# Fitting a minibinder to a mixed surface on a phage helicase

A surface that mixes exposed hydrocarbon with charged groups poses a double problem: a binder has to cover the greasy side chains while leaving each nearby charge either water or a partner. Our target, a phage helicase from Ligilactobacillus ruminis (possibly a single domain of it), presents such a surface. The structures and binding outcomes described here all come from computation, and none has been measured.

Target sequence: MKLNEEYIKVRDAKANEIGWARVEGDKIFLDNDFKNYEVGQEIKVNDEGEIVWAGPTLEERVKALDEKKKAEKLAENEKFVGAKVIRKDGVKGVATKATLEGITIEFEDGTSRRWQKDAVESHLEK

Starting minibinder, 63 residues: SDEEGRREIRGMLRIFAKGPYDRAAEEFVFNYLFNLLIDNEITSKVYLELHYETRDVFRRLRQ

A model of the two together, with the target as the first chain:
Amino acid sequence: MKLNEEYIKVRDAKANEIGWARVEGDKIFLDNDFKNYEVGQEIKVNDEGEIVWAGPTLEERVKALDEKKKAEKLAENEKFVGAKVIRKDGVKGVATKATLEGITIEFEDGTSRRWQKDAVESHLEK
Amino acid sequence: SDEEGRREIRGMLRIFAKGPYDRAAEEFVFNYLFNLLIDNEITSKVYLELHYETRDVFRRLRQ
Repeated sequence: MKLNEEYIKVRDAKANEIGWARVEGDKIFLDNDFKNYEVGQEIKVNDEGEIVWAGPTLEERVKALDEKKKAEKLAENEKFVGAKVIRKDGVKGVATKATLEGITIEFEDGTSRRWQKDAVESHLEK
Repeated sequence: SDEEGRREIRGMLRIFAKGPYDRAAEEFVFNYLFNLLIDNEITSKVYLELHYETRDVFRRLRQ
């Protein structure tokens, strides 16, 4: 995808700063460092070019992606709660809870272990 | 891995830092880096680290 090369002047009157932003379709992205914003941040401007809104920073977007990945990992582990497994030595167990770190198996011999998803899958009771 | 991602990106940056500024090279490095994050090859911490390194290299070349 080719980037739009149209540039416009924008300003942050609160910080008395003027700089450039790149127009891409109906969105505008900062091309200068500003005291209150970062390069690449989506913005909106009024008719005079004053910045009136700014989207999430790169760090905020990466944090949101990280939280989404954690939620997805937790949801995958949670699918195994209730699963019945057999340990290599024949002892039976049941998955009782899930966290980001793994799946807790309570075995009939009274031991408790945290297994990863792949270990649970490979030891499922037939 | 984080260390493999650092090695790959920094290797590219060493080549491109010699100049001159090339917009296609900048786009390539940022896209490659983002794909490492999306594919879970690197952590978000290392992604941010390398993103800012990449930005700084190409910003210097544009001056």

At the start, binder residues L37, Y47, L48, H51 and Y52 lie against a target helix bearing L58, V62 and L65. Binder N40 and S44 hydrogen-bond to target K69 and D66, respectively, and binder R59 pairs with target D33.

## Helices 2 and 3 against the target

Round 1 makes E27→D/F30→Y in binder helix 2, and predicted binding is improved. Previously E27 only grazes target L3, and F30 has no stable partner. In a shifted pose, D27 forms a salt bridge with target R22, Y30 rests against that arginine, and binder E26 hydrogen-bonds to target Y7. Either edit could be responsible, and both are carried forward.

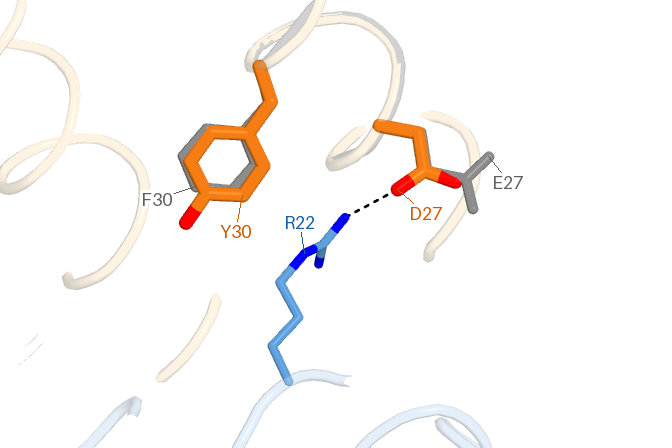
E27→D/F30→Y beside target R22, with the old binder laid onto the new pose, old side chains gray, new ones orange and target residues blue. Only one of the repeated predictions is pictured each time, with dashes for its possible hydrogen bonds; a bond that most other predictions lack is treated as absent in the text.

Round 2 tries Y21→W/L48→F, which ranks far lower than the best design so far. Binder Y21, in a loop, only brushes target Y7, whereas L48 in helix 3 nestles against target L58, E59 and V62. The edited binder cannot be placed reliably, so there are no new contacts to explain the loss. Both edits are dropped.

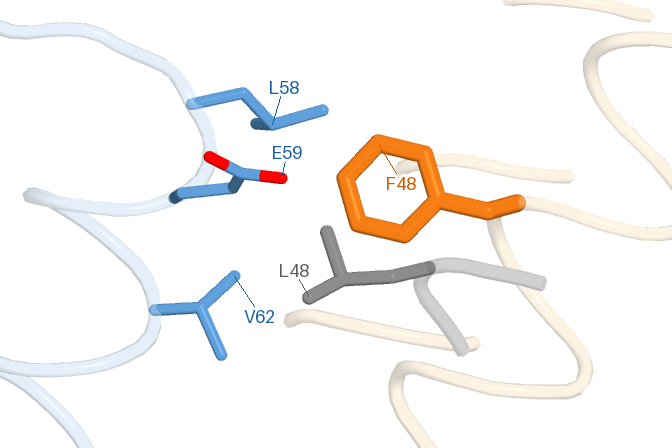
L48→F with target L58, E59 and V62.

With P20→L/E26→K in round 3, predicted binding is essentially unchanged. Binder loop position 20 has no lasting contact either way. In helix 2, E26 gives up target Y7 and R22, and K26 pairs with target D31 as the pose shifts. One set of polar contacts seems to replace another of similar worth, and neither edit is kept.

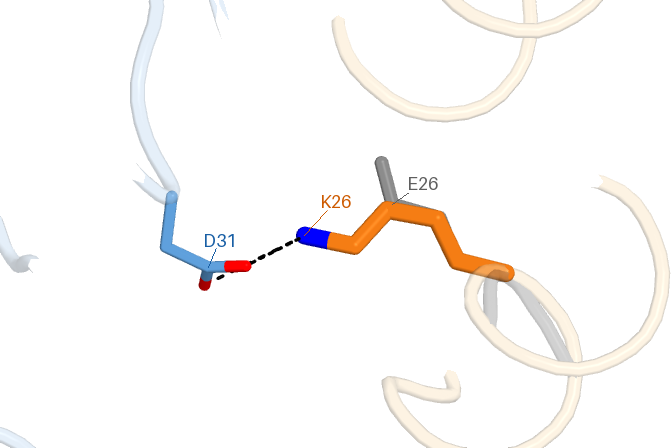
E26→K with target D31, the old binder overlaid on the new pose.

## Helix 2 and the loop that follows it

Round 4 introduces F34→W/N40→D, a pair expected to enhance affinity. In helix 2, the larger W34 settles onto target L65, which phenylalanine hardly reaches. In the binder loop, D40 turns a hydrogen bond with target K69 into a salt bridge. Added burial and charge pairing are both plausible causes, and both edits join the best design so far.

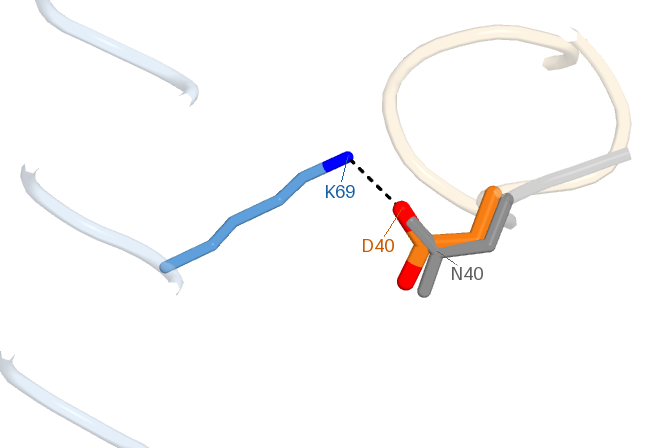
N40→D beside target K69.

In round 5, R23→K/L37→Y in helix 2 ranks lower. Binder R23 hydrogen-bonds to the backbone of target E5 and V23; lysine loses these bonds yet remains near the positive target R22. Binder Y37 retains leucine's contacts with target V62, L65 and K69 and adds a hydrogen bond to the V62 backbone, but contacts elsewhere disappear. The cost could come from either edit, and both are discarded.

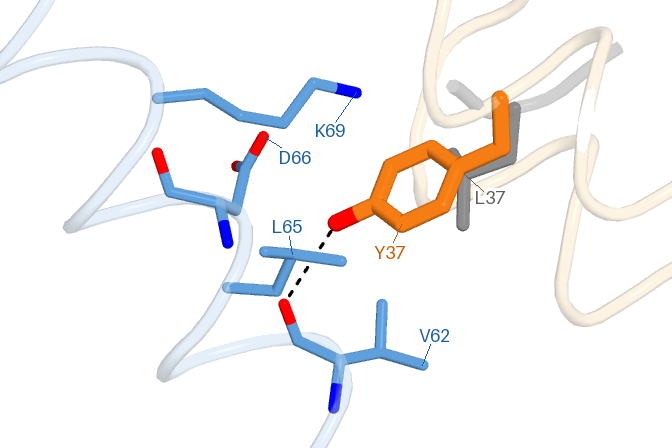
L37→Y among target V62, L65, D66 and K69.

Round 6 tests E26→A/D40→I, and predicted binding is greatly reduced. Alanine cannot reproduce the hydrogen bond from binder E26 to target Y7 or its salt bridge with target R22. Isoleucine in the loop forfeits the salt bridge to target K69. Removing charge pairs in separate parts of the interface probably explains the drop, and the edits are not kept.

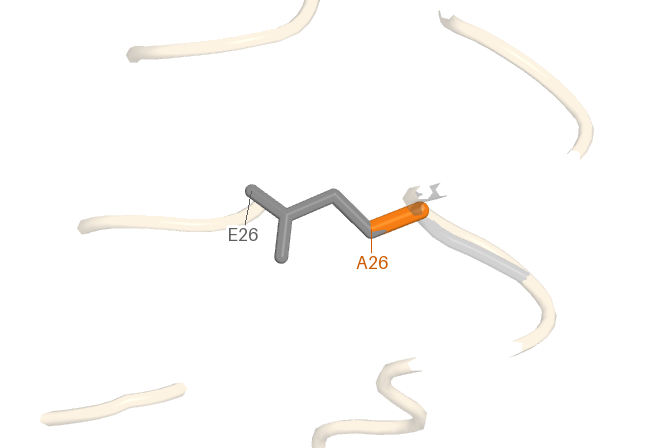
E26→A, the old binder overlaid on the new pose, with no target residue near enough to draw.

Round 7 makes E26→R alone, which is predicted to improve binding greatly. The binder shifts, and position 26 leaves target Y7 and R22 for target D31, forming both a salt bridge and a hydrogen bond to its backbone. Binder R23 also pairs with D31, lies against target Y7 and escapes the like charge of target R22. The benefit thus appears to extend beyond the edited residue to its neighbour. R26 is carried forward.

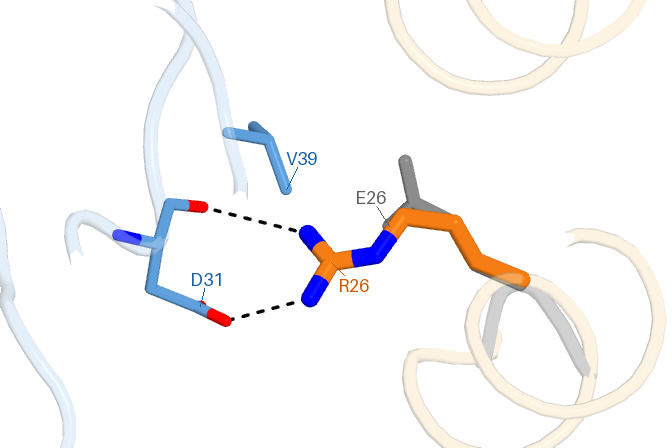
E26→R with target D31 and V39, the old binder overlaid on the new pose.

## Along the target's helix and acidic loop

D40→Y/S44→K, in round 8, ranks far lower and is dropped. The edits remove the binder loop's salt bridge to target K69 and the helix 3 serine that hydrogen-bonds to target D66. Lysine might look a natural partner for that aspartate, but no dependable pose emerges. Lost pairing and extra bulk are possible causes that cannot be separated.

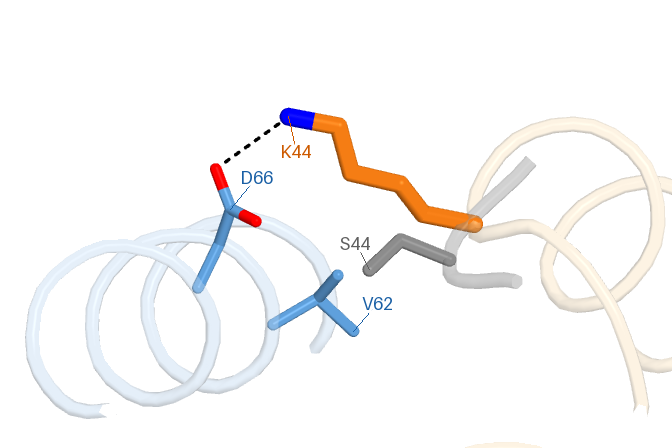
S44→K with target V62 and D66.

Round 9 places R55→Y in helix 3 and is expected to reduce affinity sharply. Arginine lies against target D33; tyrosine touches target D33, F34 and K35 and hydrogen-bonds to target E17. Meanwhile, binder R23 loses its packing against target Y7 and D31, and binder R62 its hydrogen bond to the D31 backbone. The local gain apparently comes at the expense of the arginine network, so R55 stays.

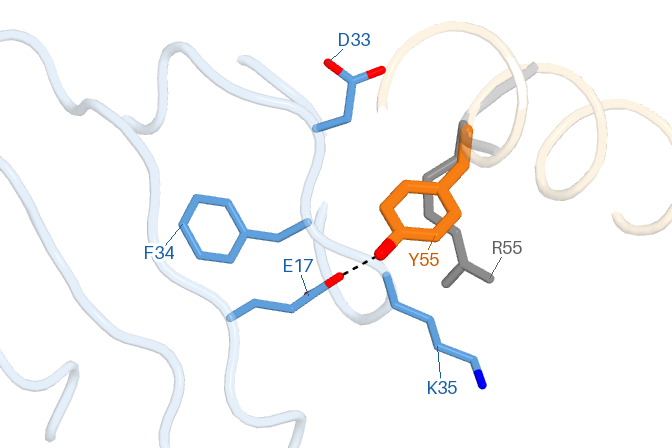
R55→Y with target E17, D33, F34 and K35, the old binder overlaid on the new pose.

Round 10 combines R26→I/L48→F, and predicted binding is much reduced. Isoleucine abandons the bonds from binder position 26 to target D31. F48 still meets target L58 and E59 and adds V62, but binder S44 loses its hydrogen bond to target D66. The missing charge is a likely cause, though the bulky ring may contribute. Neither edit is retained.

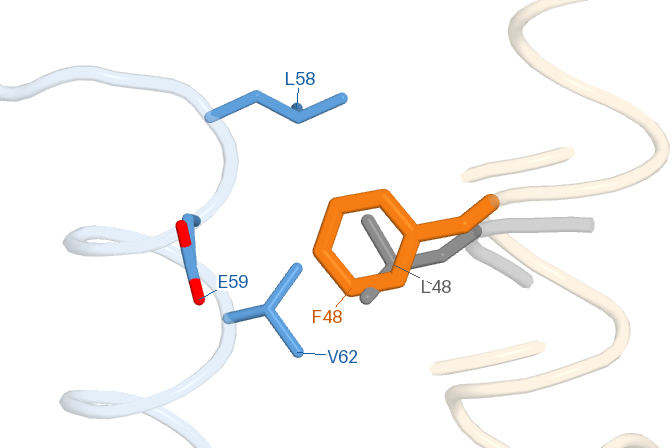
L48→F against target L58, E59 and V62.

In round 11, I38→N at the end of helix 2 leaves predicted binding about the same. Isoleucine's contact with target L65 gives way to a hydrogen bond from the binder backbone to target K69. Binder W34 and L37 already cover L65, which may make the isoleucine dispensable. The best design so far keeps I38.

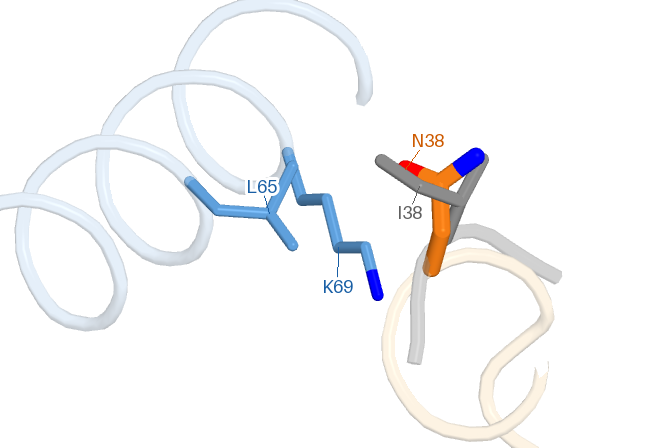
I38→N with target L65 and K69.

Round 12, R26→K/D40→N, is predicted to impair binding. Binder K26 keeps both kinds of bond to target D31, while N40 offers target K69 a hydrogen bond in place of a salt bridge. Binder D27 also ends up near the like-charged target D31. Poorer electrostatics in either region could account for the result, and the pair is set aside.

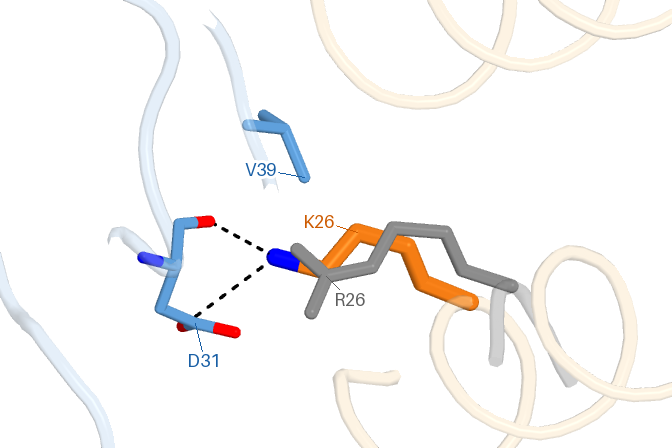
R26→K with target D31 and V39.

Round 13 makes R23→F in helix 2, and the design ranks far lower. Arginine lies against target Y7 and pairs with target D31, whereas phenylalanine finds no lasting partner. Binder R26 also loses its hydrogen bond to the D31 backbone, suggesting that the two arginines hold this loop cooperatively. R23 remains.

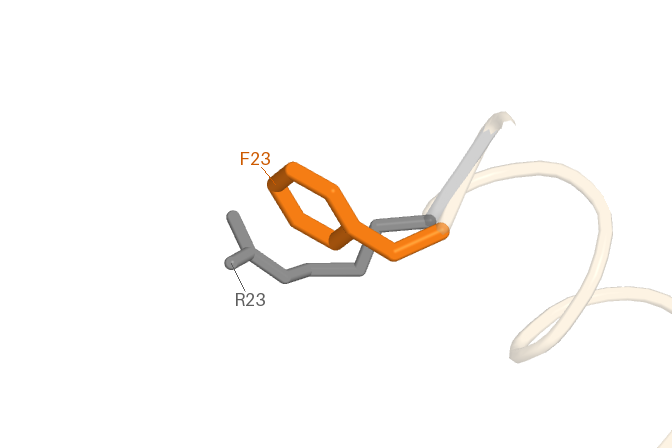
R23→F, the old binder overlaid on the new pose, with no target residue close enough to show.

## Helix 3 opposite target L58 and V62

After Y47→L in round 14, predicted binding is roughly unchanged. The binder's tyrosine covers target L58 and V62; leucine keeps only L58, which binder W34 now reaches as well. An aromatic ring seems optional here if a nonpolar side chain takes its place. The edit is not adopted.

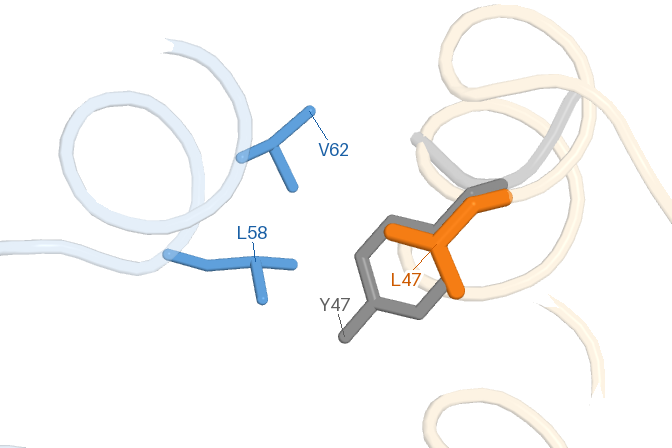
Y47→L with target L58 and V62.

Round 15 tries L48→V, which is expected to reduce affinity greatly. Binder L48 sits against target L58 and E59, but valine only skims target E59 and V62. It is probably too short to fill the space, and its branching next to the backbone also suits a helix less well. Leucine is retained.

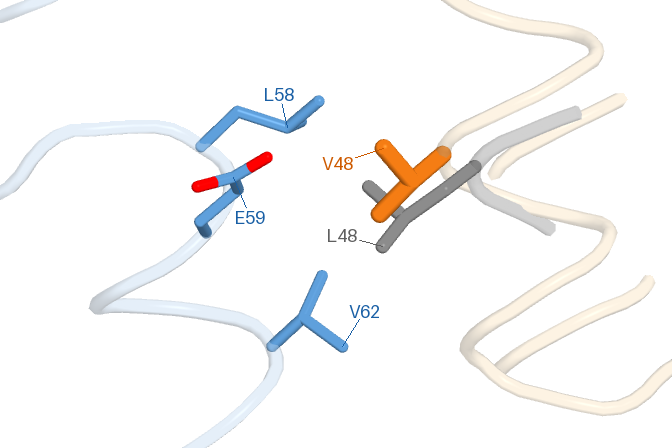
L48→V with target L58, E59 and V62.

Y47→K, in round 16, ranks far lower and is discarded. The binder's tyrosine covers target L58 and V62, while the lysine variant has no reliable pose to inspect. Since leucine is tolerated here, the likely difficulty is placing a charge against hydrocarbon, where it would shed water without gaining a partner.

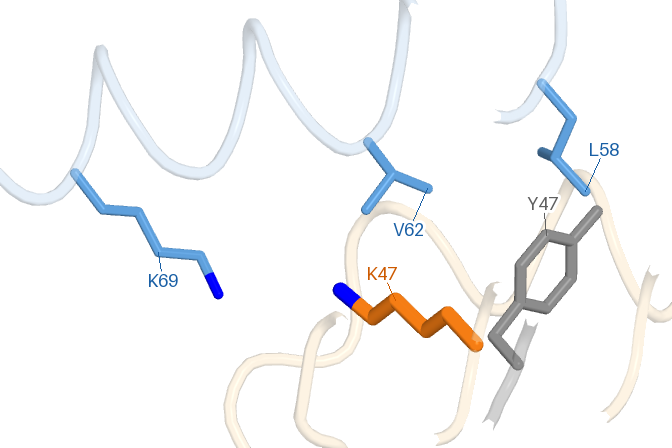
Y47→K with target L58, V62 and K69.

## Helix 2 from target D31 to K69

Round 17 tests R26→K by itself, and predicted binding is reduced. Lysine preserves the salt bridge and backbone hydrogen bond with target D31, yet binder R23 no longer packs against D31, and the negative binder D27 lies close to it. Arginine's broad guanidinium group may hold a better geometry, so R26 stays. This edit could also account for the loss in round 12, leaving the separate value of binder D40 uncertain.

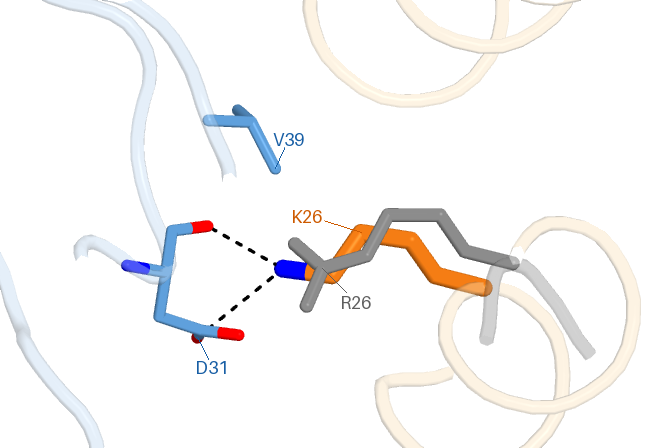
R26→K beside target D31 and V39.

In round 18, I38→E ranks about level with the best design so far. Like asparagine, glutamate trades contact with target L65 for a hydrogen bond from the binder backbone to target K69. Its charge forms no salt bridge with that lysine, which may be why nothing is gained. The edit is not kept.

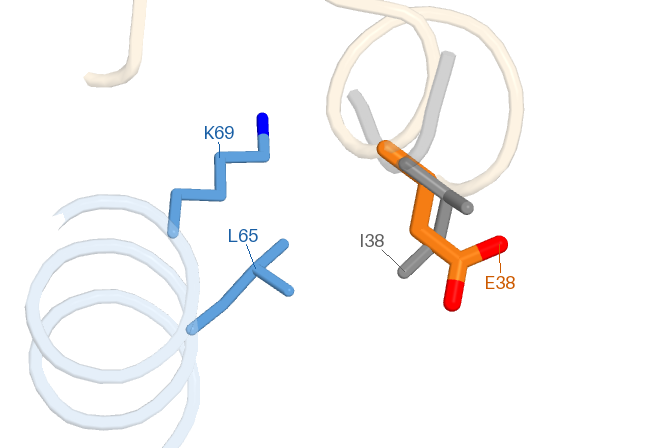
I38→E with target L65 and K69.

Round 19 makes Y30→M/I38→M, and predicted binding is greatly reduced. Binder Y30 by now only grazes target V39, and M30 has no stable contact; M38 touches target L65 as isoleucine does. Binder D27 comes near target D31, but the contacts do not explain so large a loss. The tolerance of position 38 casts suspicion on position 30 without proving it. Both edits are dropped.

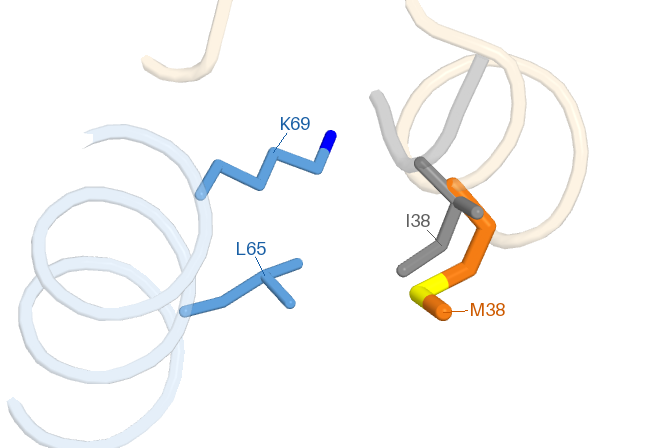
I38→M with target L65 and K69.

## The interface as a whole

The best design overall comes from round 7. It carries E26→R/E27→D/F30→Y/F34→W/N40→D, ranks far higher than the start and has a confidently predicted interface.

Final sequence: SDEEGRREIRGMLRIFAKGPYDRAARDFVYNYLWNLLIDDEITSKVYLELHYETRDVFRRLRQ

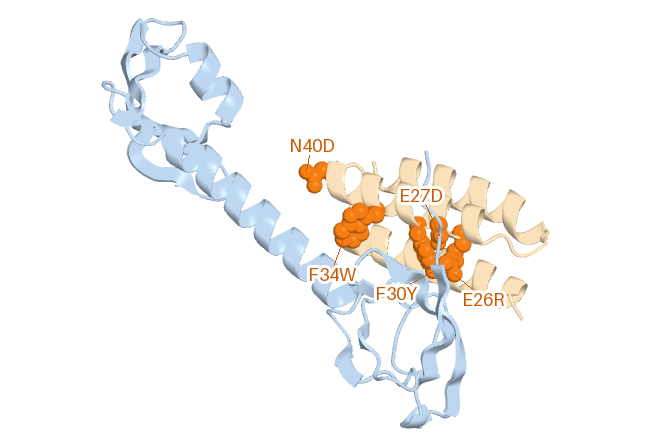
The final complex, with the target pale blue, the binder pale orange and side chains that differ from the start as orange spheres.

At the target's acidic loop, the predictions favor a cluster of arginines: binder R23, R26 and R62 around target D31, and binder R55 and R59 against target D33. Single edits support R23, R26 and R55, and at position 26 even lysine falls short.

Along the target helix, they favor nonpolar cover for L58, V62 and L65, with leucine at binder position 48 and tyrosine or leucine at 47. Binder W34 and L37 extend that cover, while D40 and S44 supply polar partners for target K69 and D66. These four, like binder D27 and Y30, belong to the favored design but are tested only in paired edits. Binder position 38 accepts polar replacements with little change.

The predictions argue against aromatic replacements for binder R23 or R55, a lysine at 47 and a shorter side chain at 48; phenylalanine at 48 is also suspect, though never tried alone. They favor side chains that match the local charge and shape while leaving the arginines' hold on target D31 intact.